Researcher: The target is a nuclear transport factor 2 family protein from an unclassified Rheinheimera: MRYWMLPALLCSAAVFAKSPSQLNSTPEQTMATLWRALSHEPGIAADVKSLQAIFHPDAVVFGATYKEGQPKLSQSKATEFLQGMTAARPKGFYECEVSRQLVQHDRFAAVYSVVESRTDKNAKAADFVGVNSIQLYKADAGWQILALYYHVSLADVPVALGQGKSGLCL

The starting nanobody, numbered sequentially along its chain, is: QVKLEESGGGLVQAGGSLRLSCAASGRTDDVDDNGWFRQTPGKERELVAAINVDDGLTHYADSVKGRFTISRDNAKSTVYLQMNSLKPEDTAVYYCAAWKVHWYLNYWGPGTQVTVSS

Co-folded model of the target and the binder:
Amino acid sequence: MRYWMLPALLCSAAVFAKSPSQLNSTPEQTMATLWRALSHEPGIAADVKSLQAIFHPDAVVFGATYKEGQPKLSQSKATEFLQGMTAARPKGFYECEVSRQLVQHDRFAAVYSVVESRTDKNAKAADFVGVNSIQLYKADAGWQILALYYHVSLADVPVALGQGKSGLCL
Amino acid sequence: QVKLEESGGGLVQAGGSLRLSCAASGRTDDVDDNGWFRQTPGKERELVAAINVDDGLTHYADSVKGRFTISRDNAKSTVYLQMNSLKPEDTAVYYCAAWKVHWYLNYWGPGTQVTVSS
């Protein structure tokens, strides 16, 4: 009777073996993928396929910005947020992560990220600077973003870069 | 909040023309880009054309280049899509979109049906 269980198990197990993705095998790589995939040249959409691979399907995105000096907070599902990224825009968009603080505990990672955003990749000054809180979970297929909270600073509110320097991306 | 309303859709024969309009109301003074998307059943929305509000720079999908023209009237906060030489494959729901100064915030209109008969 022991021989009747051997034929099926080995073939099925080999099919389900996974390797870490080059997009999200570490929290650091996941962060690099995020900012690269959000960046694009003029007339080219963001890399939504890579973003879909690194966002948990039930992830949430909060965005804090200002309009005419008034704070605004938005909330969306990651799927809605990514749908907005499918548009090829007339101008480019370039995310430059200048500093990162990361804590990791087992399958948990939390990241504080400072990002300079430009529509002209050759501009010395950023168009705006954001601070970001990102929550990560290690799934079998790699690290996934559970929550992204971005906050776009007003131009006259300085953002500490820590050991980072403006224009020098991680 | 930005509200978008499309108009000008309808039925047209192949080779014909339509002009879509999208009126924006509410807080429209910080809109960075406008665009037109289209969607057929069972497919994702695809970009048709986009225009930057400040400098008028445009972008078109390859399938519509030379046939469609996007333009904007800044005083009326209204964006237009002139669609010429229409083909049956242009049949779709057309959506107006607006992007605020921060690329992550989008607004959509409810859509207008365009049907091109052979």
């Amino acid at each position: 009777m022991r021989y009747w269980m051997l034929p099926a198990l080995l073939c099925s197990a080999a099919v389900f073996a996974k390797s870490p993705s080059q997009l999200n095998s570490t929290p650091e790589q996941t962060m690099a993928t995020l900012w690269r995939a959000l960046s694009h040249e003029p007339g080219i959409a963001a890399d939504v396929k890579s973003l879909q691979a690194i966002f948990h399907p039930d992830a949430v995105v909060f965005g804090a910005t200002y309009k005419e000096g008034q704070p605004k907070l938005s909330q969306s599902k990651a799927t809605e947020f990514l749908q907005g990224m499918t548009a090829a825009r007339p101008k480019g968009f370039y995310e430059c992560e200048v500093s990162r603080q990361l804590v990791q505990h087992d399958r948990f990672a939390a990241v504080y990220s400072v990002v300079e955003s430009r529509t002209d990749k050759n501009a010395k000054a950023a168009d705006f600077v954001g601070v970001n809180s990102i929550q990560l979970y290690k799934a079998d297929a790699g690290w996934q973003i559970l929550a992204l909270y971005y906050h776009v600073s007003l131009a006259d509110v300085p953002v500490a870069l820590g050991q980072g320097k403006s224009g020098l991306c991680l | 909040q930005v509200k978008l309303e499309e108009s000008g859709g309808g039925l047209v024969q192949a080779g014909g023309s339509l002009r879509l309009s999208c009126a924006a109301s509410g807080r429209t003074d910080d809109v960075d880009d406008n665009g037109w998307f289209r969607q057929t059943p069972g497919k994702e929305r695809e970009l048709v054309a986009a225009i930057n509000v400040d400098d008028g720079l445009t972008h078109y999908a390859d399938s519509v280049k030379g046939r469609f023209t996007i333009s904007r009237d800044n005083a009326k906060s209204t964006v237009y899509l002139q669609m010429n030489s229409l083909k049956p494959e242009d049949t779709a729901v057309y959506y107006c979109a607006a992007w605020k100064v921060h690329w992550y915030l989008n607004y959509w209109g409810p859509g207008t049906q365009v049907t091109v008969s052979s």

Modeller: All structures, gains, losses and neutral effects here are computational estimates, not measurements.

Researcher: Do the binder substitutions D30S and D55L weaken the interaction?

Modeller: Yes, it is predicted to weaken. D30 in CDR1 and D55 in CDR2 form salt bridges with target K67 and K91, respectively. Neutral replacements cannot, which may explain why the variant has no reliable pose.

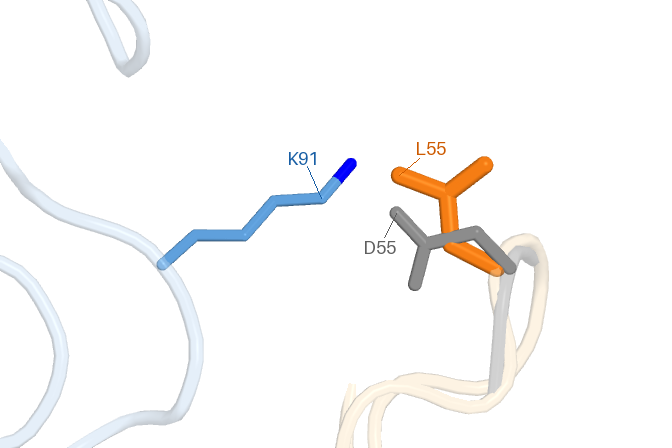
D55L near target K91, overlaid on the parent pose, with the old side chain gray, the new orange and the target blue. Each close-up shows one of several predicted models, with close polar atoms joined by dashes; only those that persist from model to model count as bonds in the text.

Researcher: Would one anticipate poorer binding with D33S and N106T?

Modeller: Yes, weaker binding is anticipated. D33 in CDR1 rests against target P90, and N106 in CDR3 against target G84. The variant cannot be placed confidently, so neither change can be singled out.

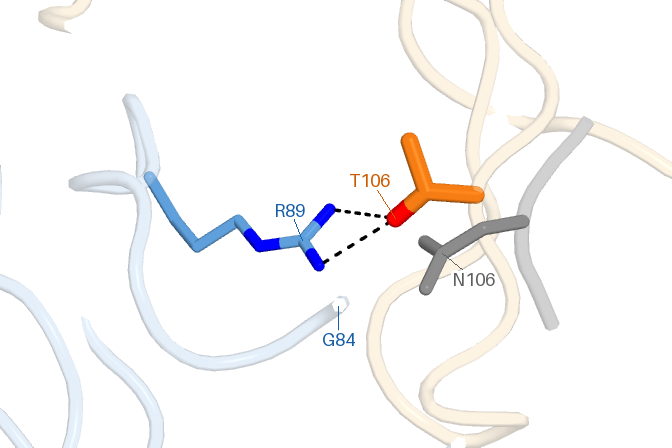
N106T with target G84 and R89.

Researcher: After D55W and L57Y, how well does it bind?

Modeller: Less well, by prediction. Two aromatic rings enter CDR2, where D55 pairs with target K91 and L57 grazes target P90. No dependable pose emerges; the lost charge or added bulk could be responsible.

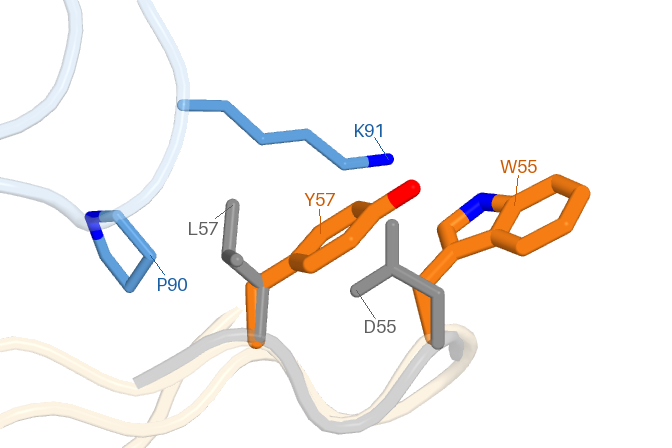
D55W and L57Y near target P90 and K91, overlaid on the parent pose.

Researcher: Explain what D29G and D55L do to binding.

Modeller: They are expected to impair it. Glycine removes a possible repulsion between D29 in CDR1 and target E68, but leucine again gives up the salt bridge to target K91, and the pose is uncertain.

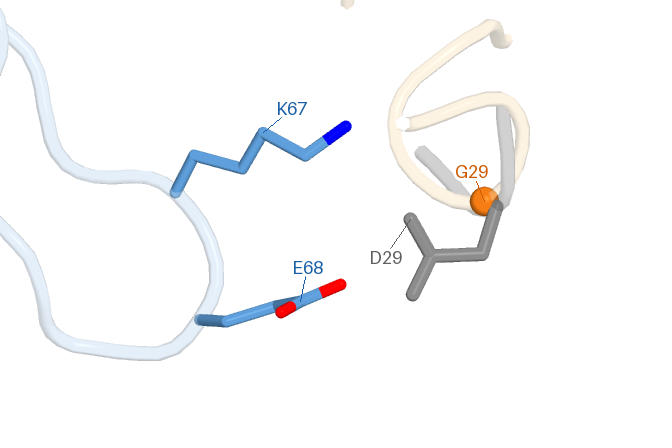
D29G near target K67 and E68, overlaid on the parent pose.

Researcher: Is binding preserved with N52D and W99M?

Modeller: Yes, essentially preserved in the prediction. At CDR2 position 52, aspartate turns simple contact with target K91 into a salt bridge. In CDR3, methionine touches target A87 and R89 as tryptophan does. With no net gain, the starting design remains the parent sequence.

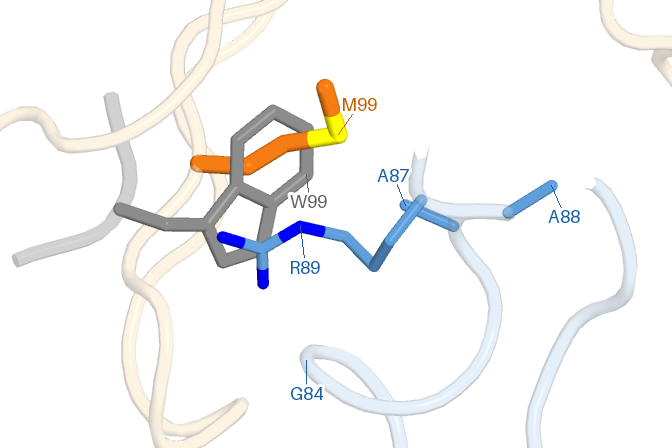
W99M with target G84, A87, A88 and R89.

Researcher: Do D29F and L105I weaken the interaction?

Modeller: Yes, the predicted interaction weakens, with no trustworthy pose. D29 sits near the like-charged target E68, and L105 in CDR3 has no steady partner, so the contacts do not explain this.

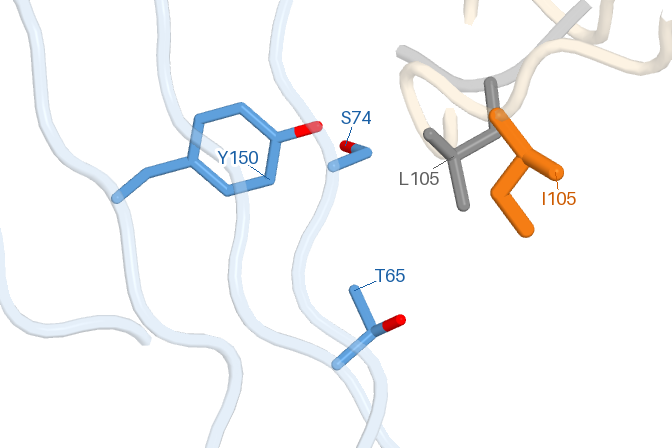
L105I with target T65, S74 and Y150.

Researcher: Would one anticipate poorer binding with W99M and V101R?

Modeller: No, much better binding is anticipated, and this becomes the parent sequence. In CDR3, V101 has no stable contact, whereas the longer arginine reaches target F93. M99 keeps target R89 but leaves A87, and binder K100 gains a backbone hydrogen bond to that arginine. W99M brought no gain alongside N52D, which hints at V101R without isolating it.

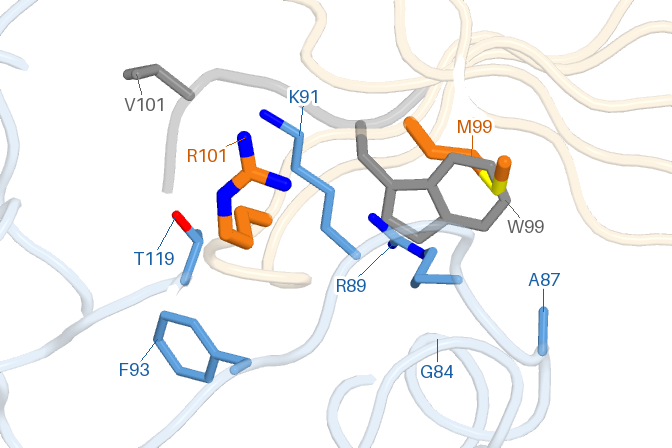
W99M and V101R with target G84, A87, R89, K91 and F93.

Researcher: After Y104R and N106F, how well does it bind?

Modeller: Less well, computationally. In CDR3, Y104 now only brushes target Y150. Arginine hydrogen-bonds to target H40 and contacts G84 and M85, but approaches the positive R89. F106 leans on target G84, which asparagine only skims, while binder R101 loses target F93. Repulsion or lost packing may outweigh the gains.

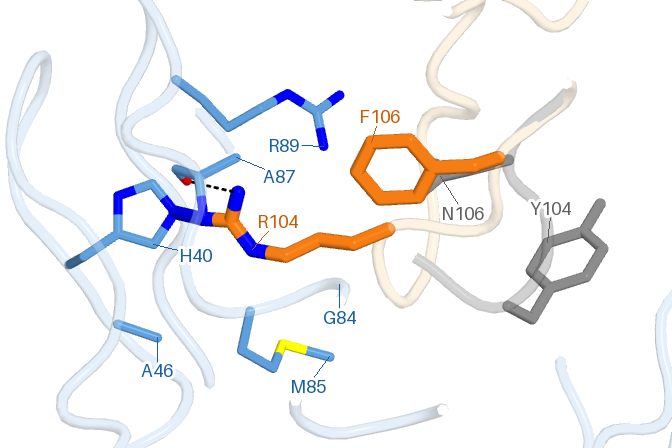
Y104R and N106F near target H40, G84, M85 and R89, with the old binder overlaid on the new pose.

Researcher: Explain what A50V and Y104R do to binding.

Modeller: They enhance predicted binding, and both enter the parent sequence. In CDR2, the larger valine adds target R89 to alanine's contact with P90. R104 only skims target S74, G84 and Y150. The pose shifts: binder D29 gains a salt bridge to target K67, and binder D33 and L47 reach target R89 and G43, though binder L57, H59 and R101 each lose a contact. Fuller packing by valine is a plausible contributor.

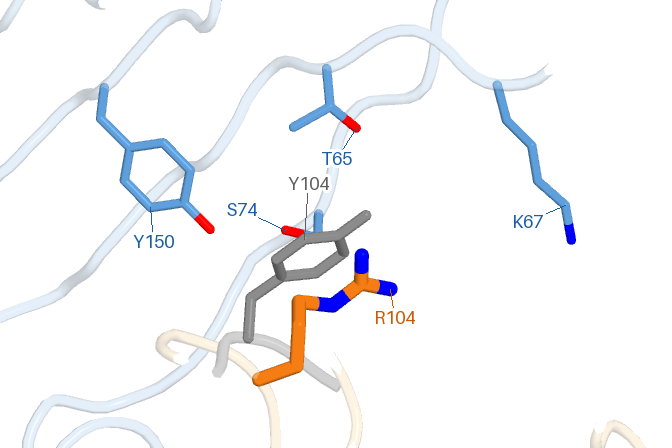
Y104R with target T65, K67, S74 and Y150.

Researcher: Is binding preserved with V50P and N106Y?

Modeller: No, predicted binding drops sharply, leaving no credible pose. Proline may distort the strand holding V50 against target R89 and P90. Tyrosine replaces a small amide that hydrogen-bonds to target R89 and the G84 backbone.

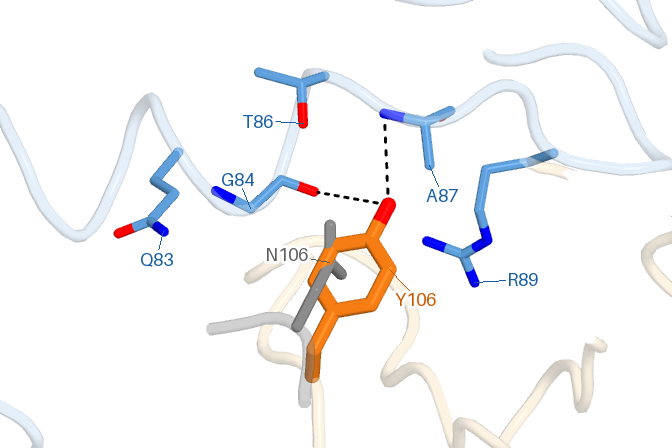
N106Y with target Q83, G84 and R89.

Researcher: Do D55L and T58V weaken the interaction?

Modeller: Yes, greatly, and the prediction settles on no clear pose. T58 in CDR2 hardly touches target P90, so the D55 salt bridge to target K91 is the likelier loss, although it is never removed alone.

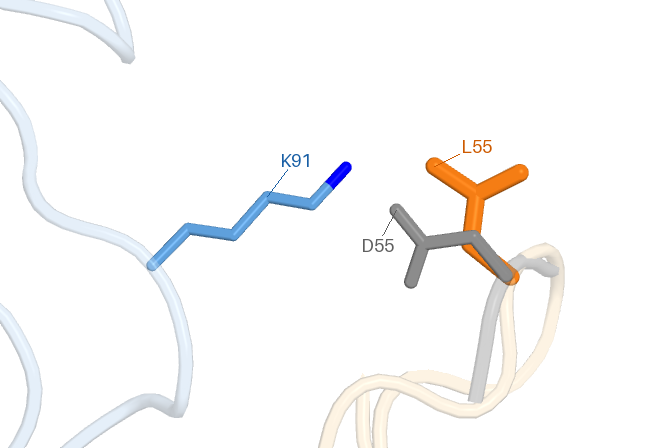
D55L near target K91, overlaid on the parent pose.

Researcher: Would one anticipate poorer binding with R27G and K100Y?

Modeller: Yes, far weaker binding is anticipated, with an unresolved pose. R27 in CDR1 lies near the like-charged target K67, and K100 bonds to target R89 through its backbone, which tyrosine also has. The contacts offer no clear explanation.

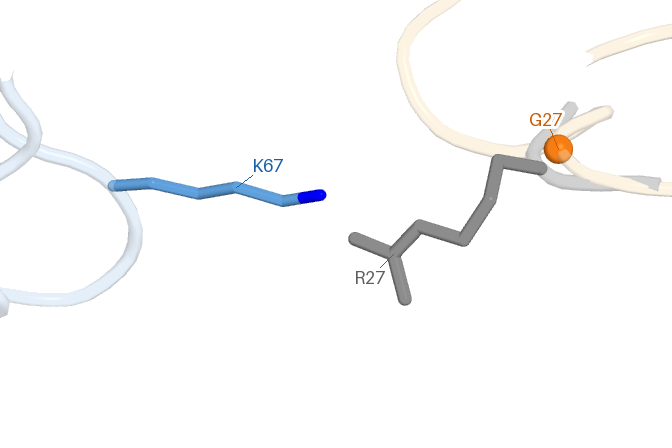
R27G near target K67, overlaid on the parent pose.

Researcher: After R104K and N106I, how well does it bind?

Modeller: Much less well, by prediction, and its placement is unreliable. Lysine keeps the charge at a lightly engaged position, whereas isoleucine's side chain cannot replace the hydrogen bonds from N106 to target G84 and R89.

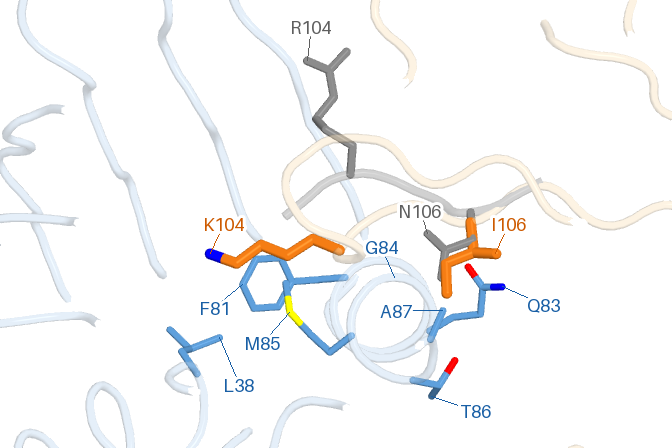
R104K and N106I near target Q83, G84 and M85, overlaid on the parent pose.

Researcher: Explain what R27K and R104K do to binding.

Modeller: They are computed to enhance it, giving a new parent sequence. Unlike R27, K27 stays clear of target K67, perhaps easing repulsion. K104 retains only a glancing contact with target G84, and binder N106 loses its hydrogen bond there. Since R104K is tolerated here, N106I looks the likelier culprit in the previous round.

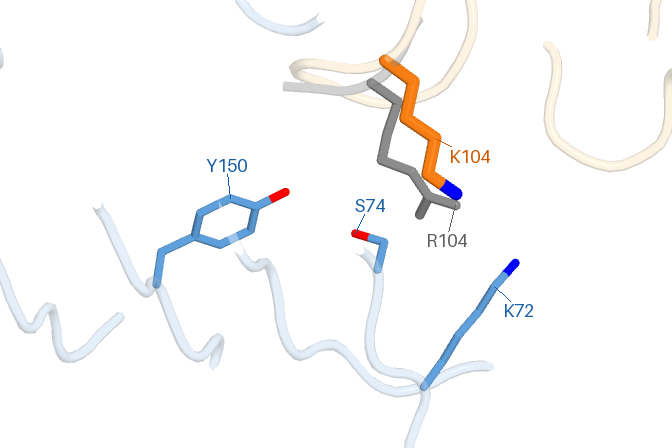
R104K with target K72, S74 and Y150.

Researcher: Is binding preserved with I51F and H59F?

Modeller: No, it is heavily reduced in the model, and no firm pose appears. In CDR2, I51 grazes target P90 and H59 lies against target P42 and G43. Larger, nonpolar rings may fit poorly beside these loops.

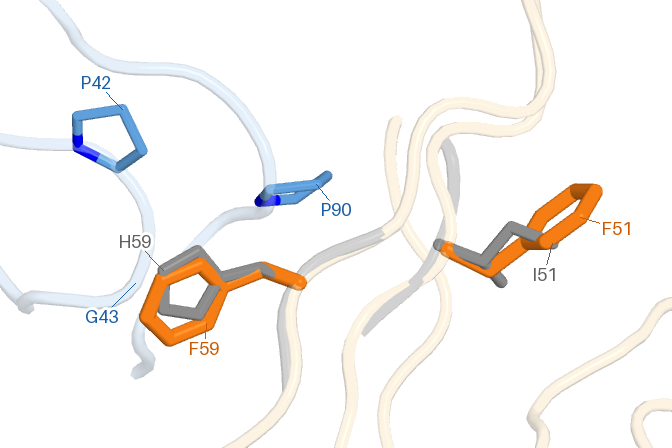
H59F and I51F near target P42, G43 and P90, overlaid on the parent pose.

Researcher: Do D32T and N106D weaken the interaction?

Modeller: Yes, severely, according to the prediction. Position 32 in CDR1 brushes target R89 either way. D106 gains a salt bridge to target R89 but gives up asparagine's hydrogen bonds with target Q83. Binder D33, L47 and V50 also lose contacts, and binder D29 nears the like-charged target E68. The new charge pair apparently cannot compensate.

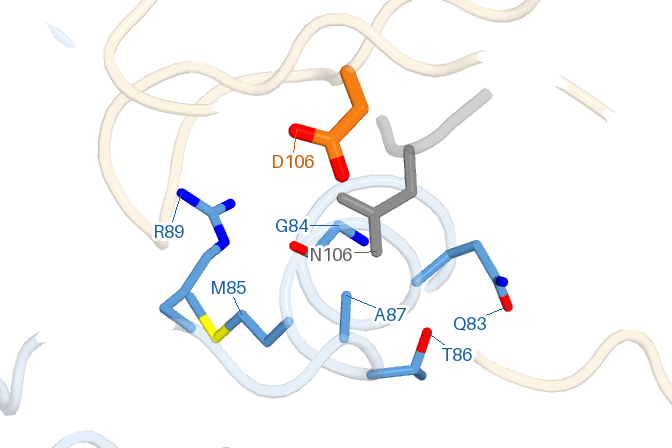
N106D with target Q83, G84 and R89.

Researcher: Would one anticipate poorer binding with D29Y and W103I?

Modeller: Yes, far weaker binding is anticipated. Tyrosine loses the salt bridge to target K67, though binder D30 takes it over. W103 in CDR3 nestles among target L38, F81, M85, F93 and Y150, while isoleucine merely grazes target S74, F81 and Y150. Underfilling that hydrophobic patch is probably the main cost.

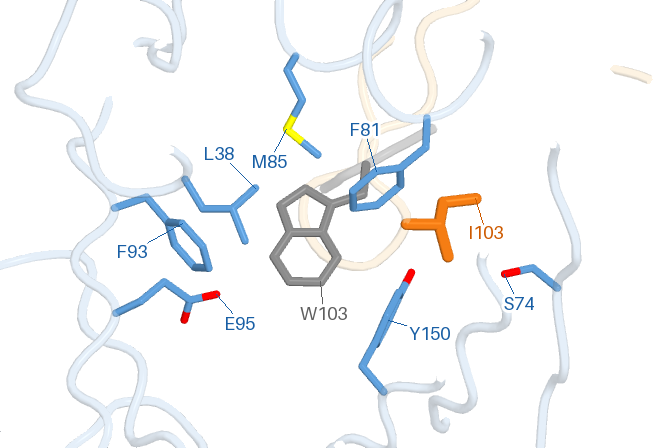
W103I with target L38, F81, M85, F93 and Y150.

Researcher: After T58M and H102V, how well does it bind?

Modeller: Less well, in the model. M58 loses threonine's faint contact with target P90. In CDR3, valine fails to reach target F93 as the H102 ring does, and binder N106 trades its hydrogen bonds with target Q83 for one to G84. The lost ring contact may matter most.

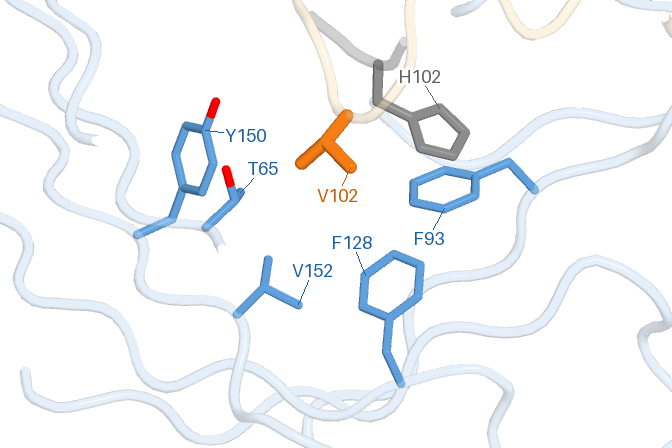
H102V with target F93, F128 and Y150.

Researcher: Which design is best overall?

Modeller: The one carrying R27K, A50V, W99M, V101R and Y104K. Its predicted binding is far better than at the start, with a confidently modelled interface: QVKLEESGGGLVQAGGSLRLSCAASGKTDDVDDNGWFRQTPGKERELVAVINVDDGLTHYADSVKGRFTISRDNAKSTVYLQMNSLKPEDTAVYYCAAMKRHWKLNYWGPGTQVTVSS

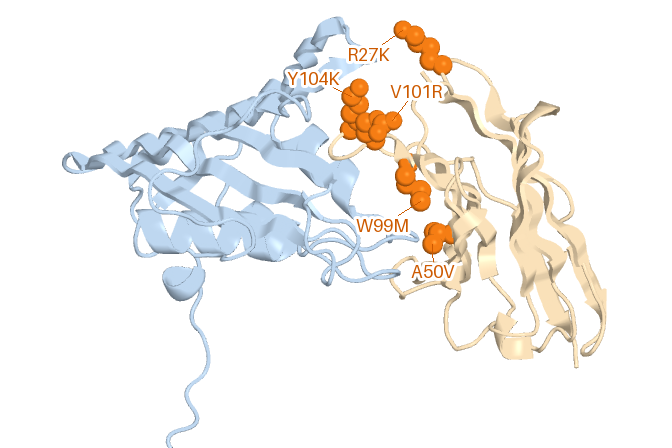
The final complex, with the target pale blue, the binder pale orange and side chains that differ from the start as orange spheres.

Researcher: What does this target want from a binder?

Modeller: The predictions favor a large aromatic at binder position 103 for the hydrophobic patch around target F81, M85 and F93, with H102 alongside. They favor aspartates at 29, 33 and 55, facing target K67, R89 and K91. Binder V50 and M99 supply nonpolar packing along target A87 to P90, H59 meets target P42 and G43, and N106 offers a small, neutral hydrogen-bonding group beside target Q83 and G84.

Avoid removing those acids, shrinking W103 or H102, putting proline at 50, adding aromatic bulk to CDR2 or replacing N106. Substitutions always come in pairs here, so these individual preferences remain inferences.